Client: The target is an outer membrane protein beta-barrel domain-containing protein from Acidobacteriota.

Target sequence: MRKFIGLGLLLGMFAVSAFAQEMATAPKAEIFGGYQYTRFDGGTNANGWNGAVTGNLNNWFGIAGDFSGAYKSQNGVSFNNYTYTFGPVVSYRHNETFTPFAHFLAGGYRASASFSGVSGSTNGFAMMFGGGVDVKATRHVGVRAIQFDWLSLHSNGNSDNNNMRISTGLLLRY

Starting minibinder: DEELIKALIDFIKKYPDDPNYQLAKDNLVGLFIGGKKYIKLLEEGLKEGDFSSPEAKEDFEKILKIYKAQ

Predicted complex (target, then binder):
């Protein structure tokens, strides 16, 4: 029994090492800033900014904080939606130039609406699943060519699960 | 939920001079996330009338527009 446990641990260690050796070295930290477009449930659209900070723990796994502001105006009504979500990121670094990634993030949001002096807001729980492709430009600068996110918003027992976000912008890598 | 929305509608109709009137409007607007299912309830509230002032009716119409504009 001890021989099989030791062999299993050794094989597991080799598999992890081989996977890591196939990937380019991850930057320790990444800062993303860019543009986002969100299609909300019901078909209306908003745009704004998206920022994120990622700390990579090894060549394929990291932890990110993602922040965004989305703004739309519809029939004179102003809407905004701010999100702040955190969670794991997995990245596929087998090419020094192109880095596909996926993330699952959870946190909160604040959504507000106003029209002609009448306004209100709500806060709630947000979940986000998505990914994209990063492209290296220089040692310290990259481009997030595209990021897609499914966004779920929950408040007061209600949920809004048909929100899609597209982001693009610049990366700083250290 | 639906009972909260009915209570807020009643408050807005009856008490536009109450210190909490702005809070009631803010709360009703804030339920817009996932609130398309309440549009009919709001429309029925407007149709019923019984607003204590023209300002209360105008505010309610603005709130309904917010719900419909999403």

Consultant: Every structure and outcome here is a computed prediction, untested by experiment.

Client: F32N+Y38L in the binder: keep or toss?

Consultant: Toss; predicted binding is far worse. In helix 2, F32 lies against target F79, A111, S112 and A113, while loop residue Y38 grazes target N158. The variant has no reliable placement, plausibly because polar asparagine cannot replace an aromatic ring on that patch.

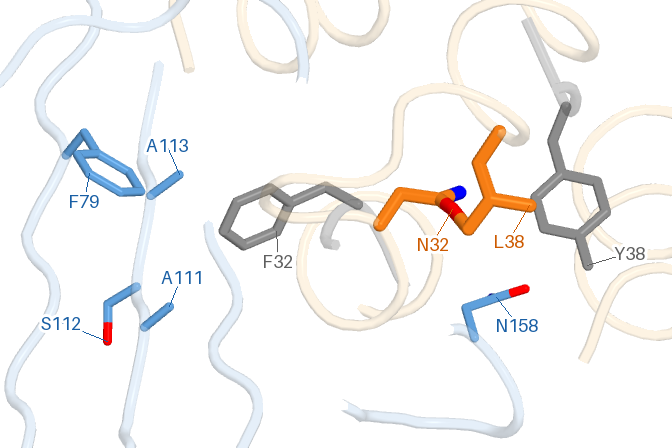
F32N+Y38L, with old side chains gray, new ones orange, and target F79, A111, S112, A113 and N158 blue. Dashes in these pictures mark polar contacts in a single prediction; some don't hold up in repeat predictions, and the text doesn't count them.

Client: Would L31A+G34R+A69L hurt the binder's grip?

Consultant: No, it is predicted to improve it, and this becomes the parent sequence. Loop residue L69 keeps alanine's contacts with target Q74, V77 and F79 and adds T44 and K72. In helix 2, A31 gives up target N156 and R34 meets target S155. Binder I33 gains contacts as F32 loses some. Leucine may fill its site better, but the mutations share the credit.

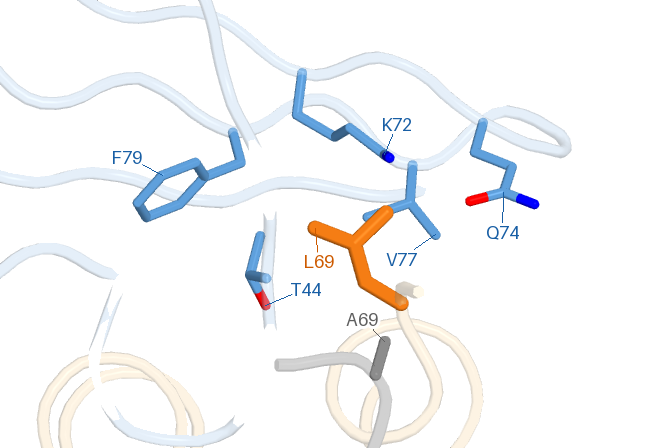
A69L beside target T44, K72, Q74, V77 and F79.

Client: Hypothetically, would R34K+I66A make binding worse or better?

Consultant: Far worse, by prediction. R34 touches target S155, and I66 in helix 4 rests on target S114 and F115. No convincing complex forms, perhaps because alanine leaves that aromatic ring poorly covered.

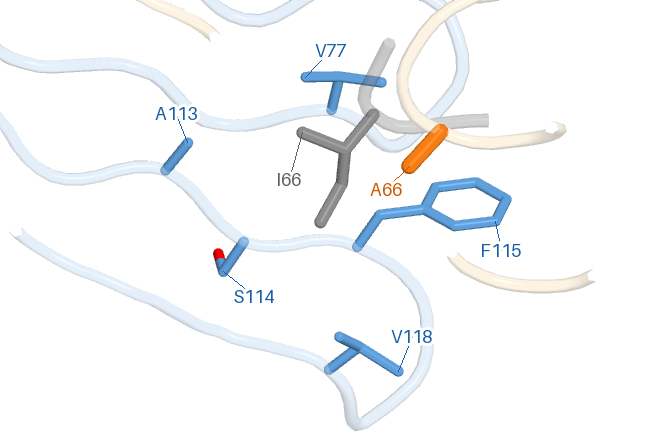
I66A near target V77, S114 and F115.

Client: D26P+K62G: keep or toss?

Consultant: Toss; modelled binding falls sharply, with no dependable pose. D26 in helix 2 hydrogen-bonds to the backbone of target S121. K62 in helix 4 bonds to that of target S116 and lies along F115 and V118. Both side-chain bonds become impossible, and proline and glycine can also destabilize helices.

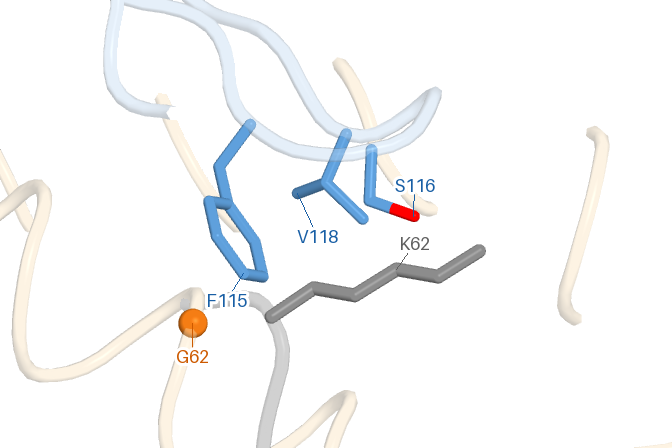
K62G with target F115, S116 and V118.

Client: Would D59W+I66F weaken the hold on the target?

Consultant: Yes, severely, in the prediction. In helix 4, D59 skims target V118 and I66 fits against target S114 and F115. The variant's position is uncertain; the bulky rings may crowd this face.

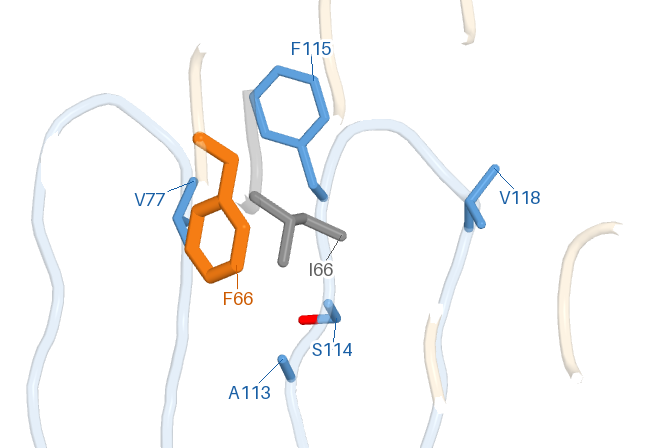
I66F among target S114, F115 and V118.

Client: Would K62G+L69F bind worse or better?

Consultant: Worse, as modelled. G62 loses the hydrogen bond to target S116 and only brushes F115 and V118, while F69 keeps leucine's partners. That suggests the missing lysine is the cost, though neither mutation appears alone.

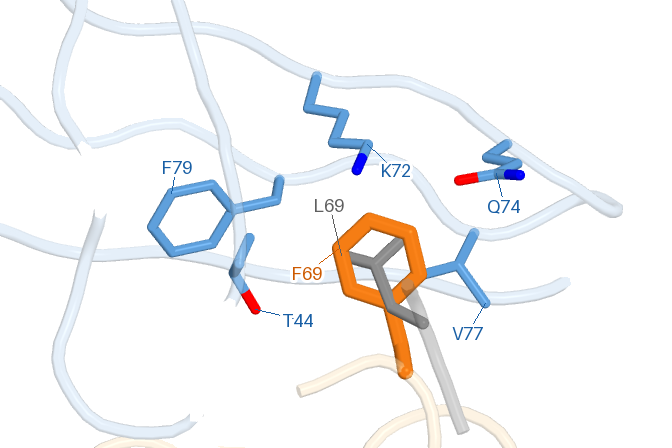
L69F against target T44, K72, Q74, V77 and F79.

Client: Keep or toss R34M+D59H?

Consultant: Toss; computed binding is much poorer, with no trustworthy pose. R34 contacts target S155, and D59 hardly reaches target V118. Both mutations remove a charge, but these sparse contacts don't explain so large a drop.

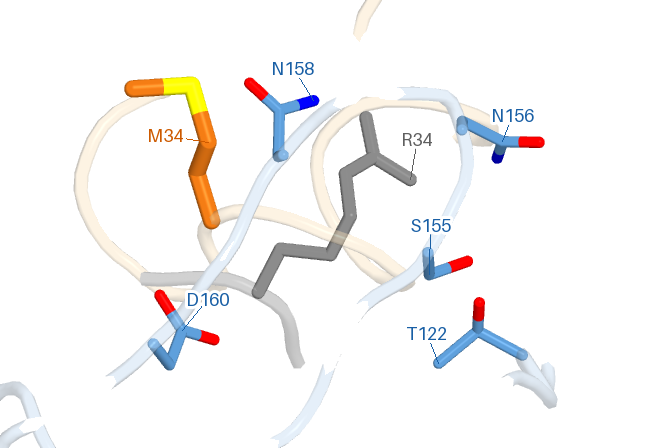
R34M overlaid on the parent's pose, near target T122, S155 and N158.

Client: Would F32E+K65L+L69A hurt the grip?

Consultant: Yes, a large loss is predicted. F32 touches target A113, K65 in helix 4 touches target F115, and L69 covers the target patch around V77 and F79. The variant finds no clear placement, possibly because glutamate brings charge to a nonpolar contact while alanine shrinks another.

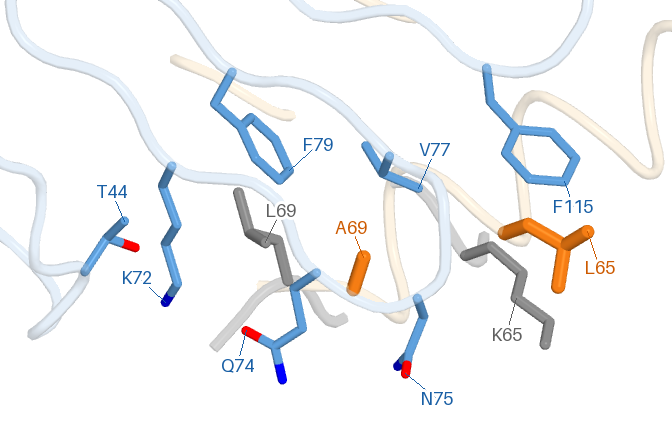
K65L+L69A with target N75, V77, F79 and F115.

Client: Is D26N+D59K likely to be worse or better?

Consultant: Far worse in predicted binding, with no settled pose. D26 meets target G120 and the S121 backbone, and D59 sits at the edge of target V118. Asparagine can still hydrogen-bond, so the shift in charge may matter, but the contacts leave the cause open.

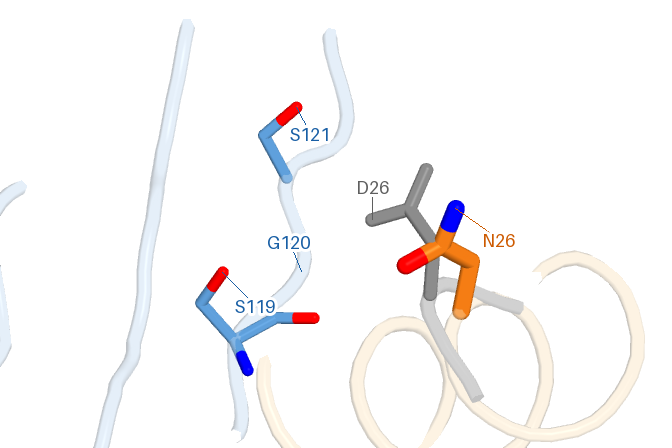
D26N beside target S119, G120 and S121.

Client: I63L+I66T: keep or toss?

Consultant: Toss; expected binding drops steeply. In helix 4, I63 leans on target V118 and I66 on target S114 and F115. The variant cannot be placed reliably. Leucine branches differently and threonine is smaller and polar, so this surface may need both shape and hydrophobicity.

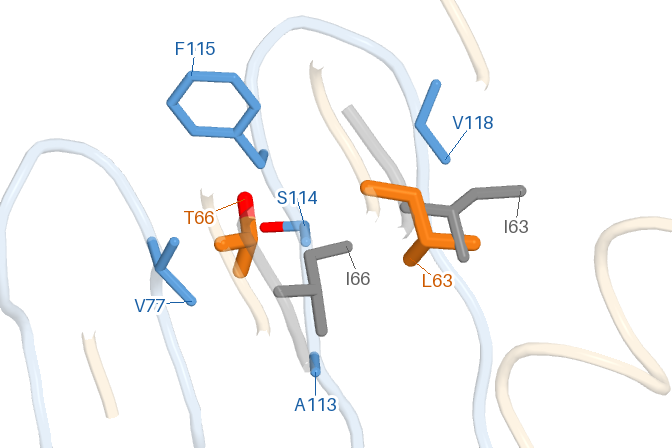
I63L+I66T overlaid on the parent's pose, by target S114, F115 and V118.

Client: Would D26E+K36L loosen the binder's hold?

Consultant: No, predicted binding improves, making this the parent sequence. E26 loses the bond to target S121 and only grazes S119 and G120. Loop position 36 trades target G42 and a hydrogen bond to T44 for leucine packing against N158, and binder R34 now reaches target T122. The new packing may outweigh the lost bonds.

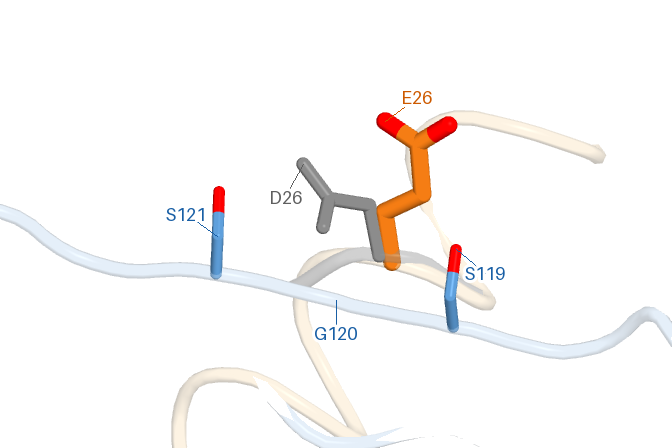
D26E near target S119, G120 and S121.

Client: Hypothetically, is D1S+G45A worse or better for binding?

Consultant: Better, as computed, so it becomes the parent sequence. D1, at the binder's N-terminus, just brushes target N158; S1 has no lasting contact, nor does position 45 before or after. The contacts don't explain the gain, though alanine might steady helix 3.

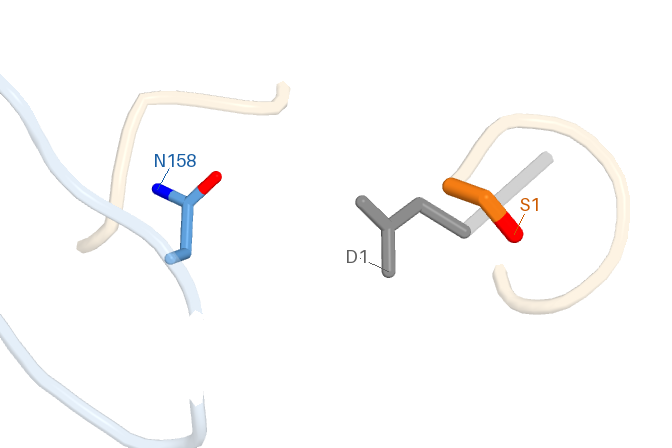
D1S with target N158.

Client: R34K+I63K: keep or toss?

Consultant: Toss; predicted binding is far weaker, with no credible pose. R34 lies against target T122 and S155, its backbone bonding to N158, while I63 covers target V118. A charge beside that valine is probably costly, and lysine lacks arginine's broad, flat tip.

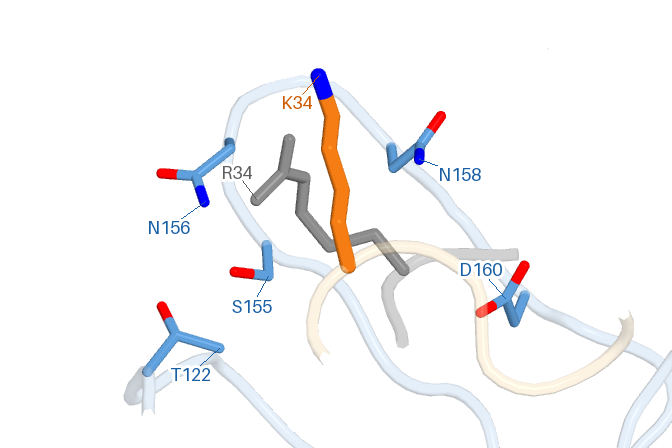
R34K beside target T122, S155 and N158.

Client: Would K37R+Q70I hurt binding?

Consultant: Yes, it is expected to weaken it. Both are loop positions. R37 keeps lysine's contacts with target D41 and G42 and adds a hydrogen bond to T44. Position 70 swaps backbone bonds to target N45 and Q74 for bonding to K72, and binder L69 loses target Q74. The tail may sit less well.

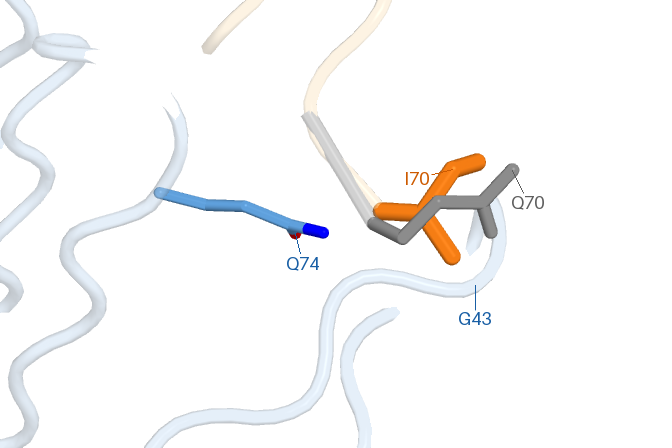
Q70I near target G43 and Q74.

Client: Would K62H+I63R+Q70Y make things worse or better?

Consultant: Much worse for modelled binding. K62 and I63 hold the target's F115 to V118 stretch, and Q70 bonds to target N45 and Q74. No dependable complex emerges. Histidine may lack lysine's reach, and arginine brings charge to a hydrophobic contact.

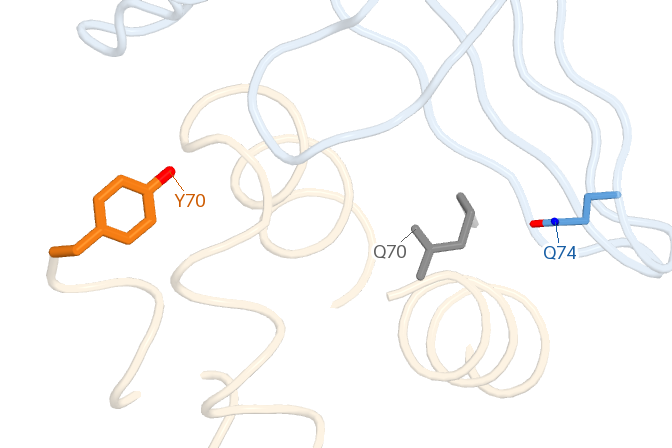
Q70Y overlaid on the parent's pose, beside target Q74.

Client: S1D+R34G+L69A: keep or toss in this round?

Consultant: Toss; predicted binding worsens. With these starting residues restored, D1 skims target N156, G34 loses target T122, S155 and N158, and A69 retains only target V77 and F79. The pose shifts, with binder F32 regaining contacts as I33 sheds some. This suggests R34 and L69 together help set the binder's seating.

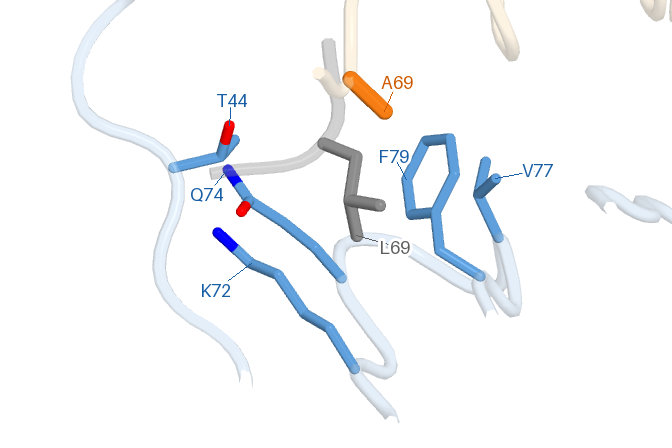
L69A with target T44, K72, Q74, V77 and F79.

Client: Would E26S+V29N+L69S hurt the grip?

Consultant: Yes, greatly, according to the prediction, and the pose becomes uncertain. E26 has little contact to lose, but V29 in helix 2 rests on target A113, S119 and G120, and L69 covers target V77 and F79. Turning both polar probably sacrifices hydrophobic packing.

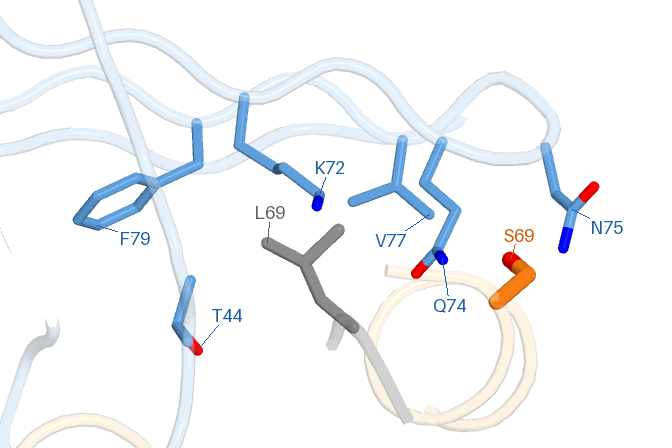
L69S overlaid on the parent's pose, near target Q74, V77 and F79.

Client: Which design comes out best?

Consultant: The one carrying D1S+D26E+L31A+G34R+K36L+G45A+A69L. Its interface is confidently modelled, and it is predicted to bind far better than the start.

Final sequence: SEELIKALIDFIKKYPDDPNYQLAKENLVGAFIRGLKYIKLLEEALKEGDFSSPEAKEDFEKILKIYKLQ

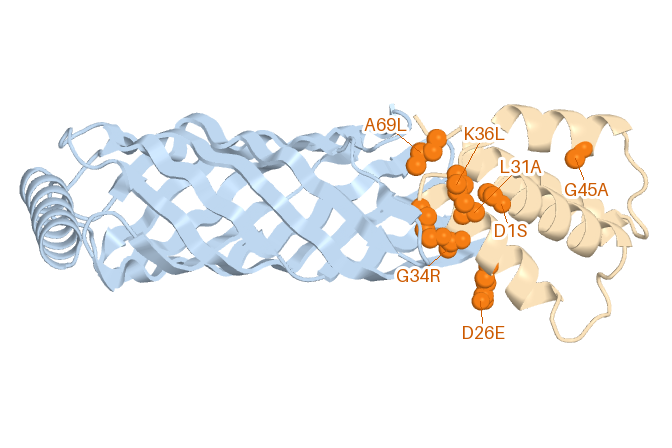
The final complex, with the target pale blue, the binder pale orange, and side chains differing from the start as orange spheres.

Client: What does this target want from a binder?

Consultant: The predictions favor medium-sized hydrophobic side chains against its strands: V29 and I33 around target A113, I63 on target V118, I66 on target V77, S114 and F115, and L69 around target V77 and F79.

Around these, they favor long side chains that combine packing with polar contacts: K62 along target F115 and S116, R34 by target T122 and S155, and K37 at the backbone of target D41. L36 adds packing on target N158, K65 lies on target N75 and F115, and the backbone of Q70 ties the tail to target N45 and Q74.

They disfavor variants with polar or charged replacements at binder positions 29, 32, 63 or 69, smaller or bulkier residues at 66 or 69, substitutes for R34 or K62, or proline or glycine introduced into the contacting helices. Every round changes several residues together, so each single-position preference remains an inference.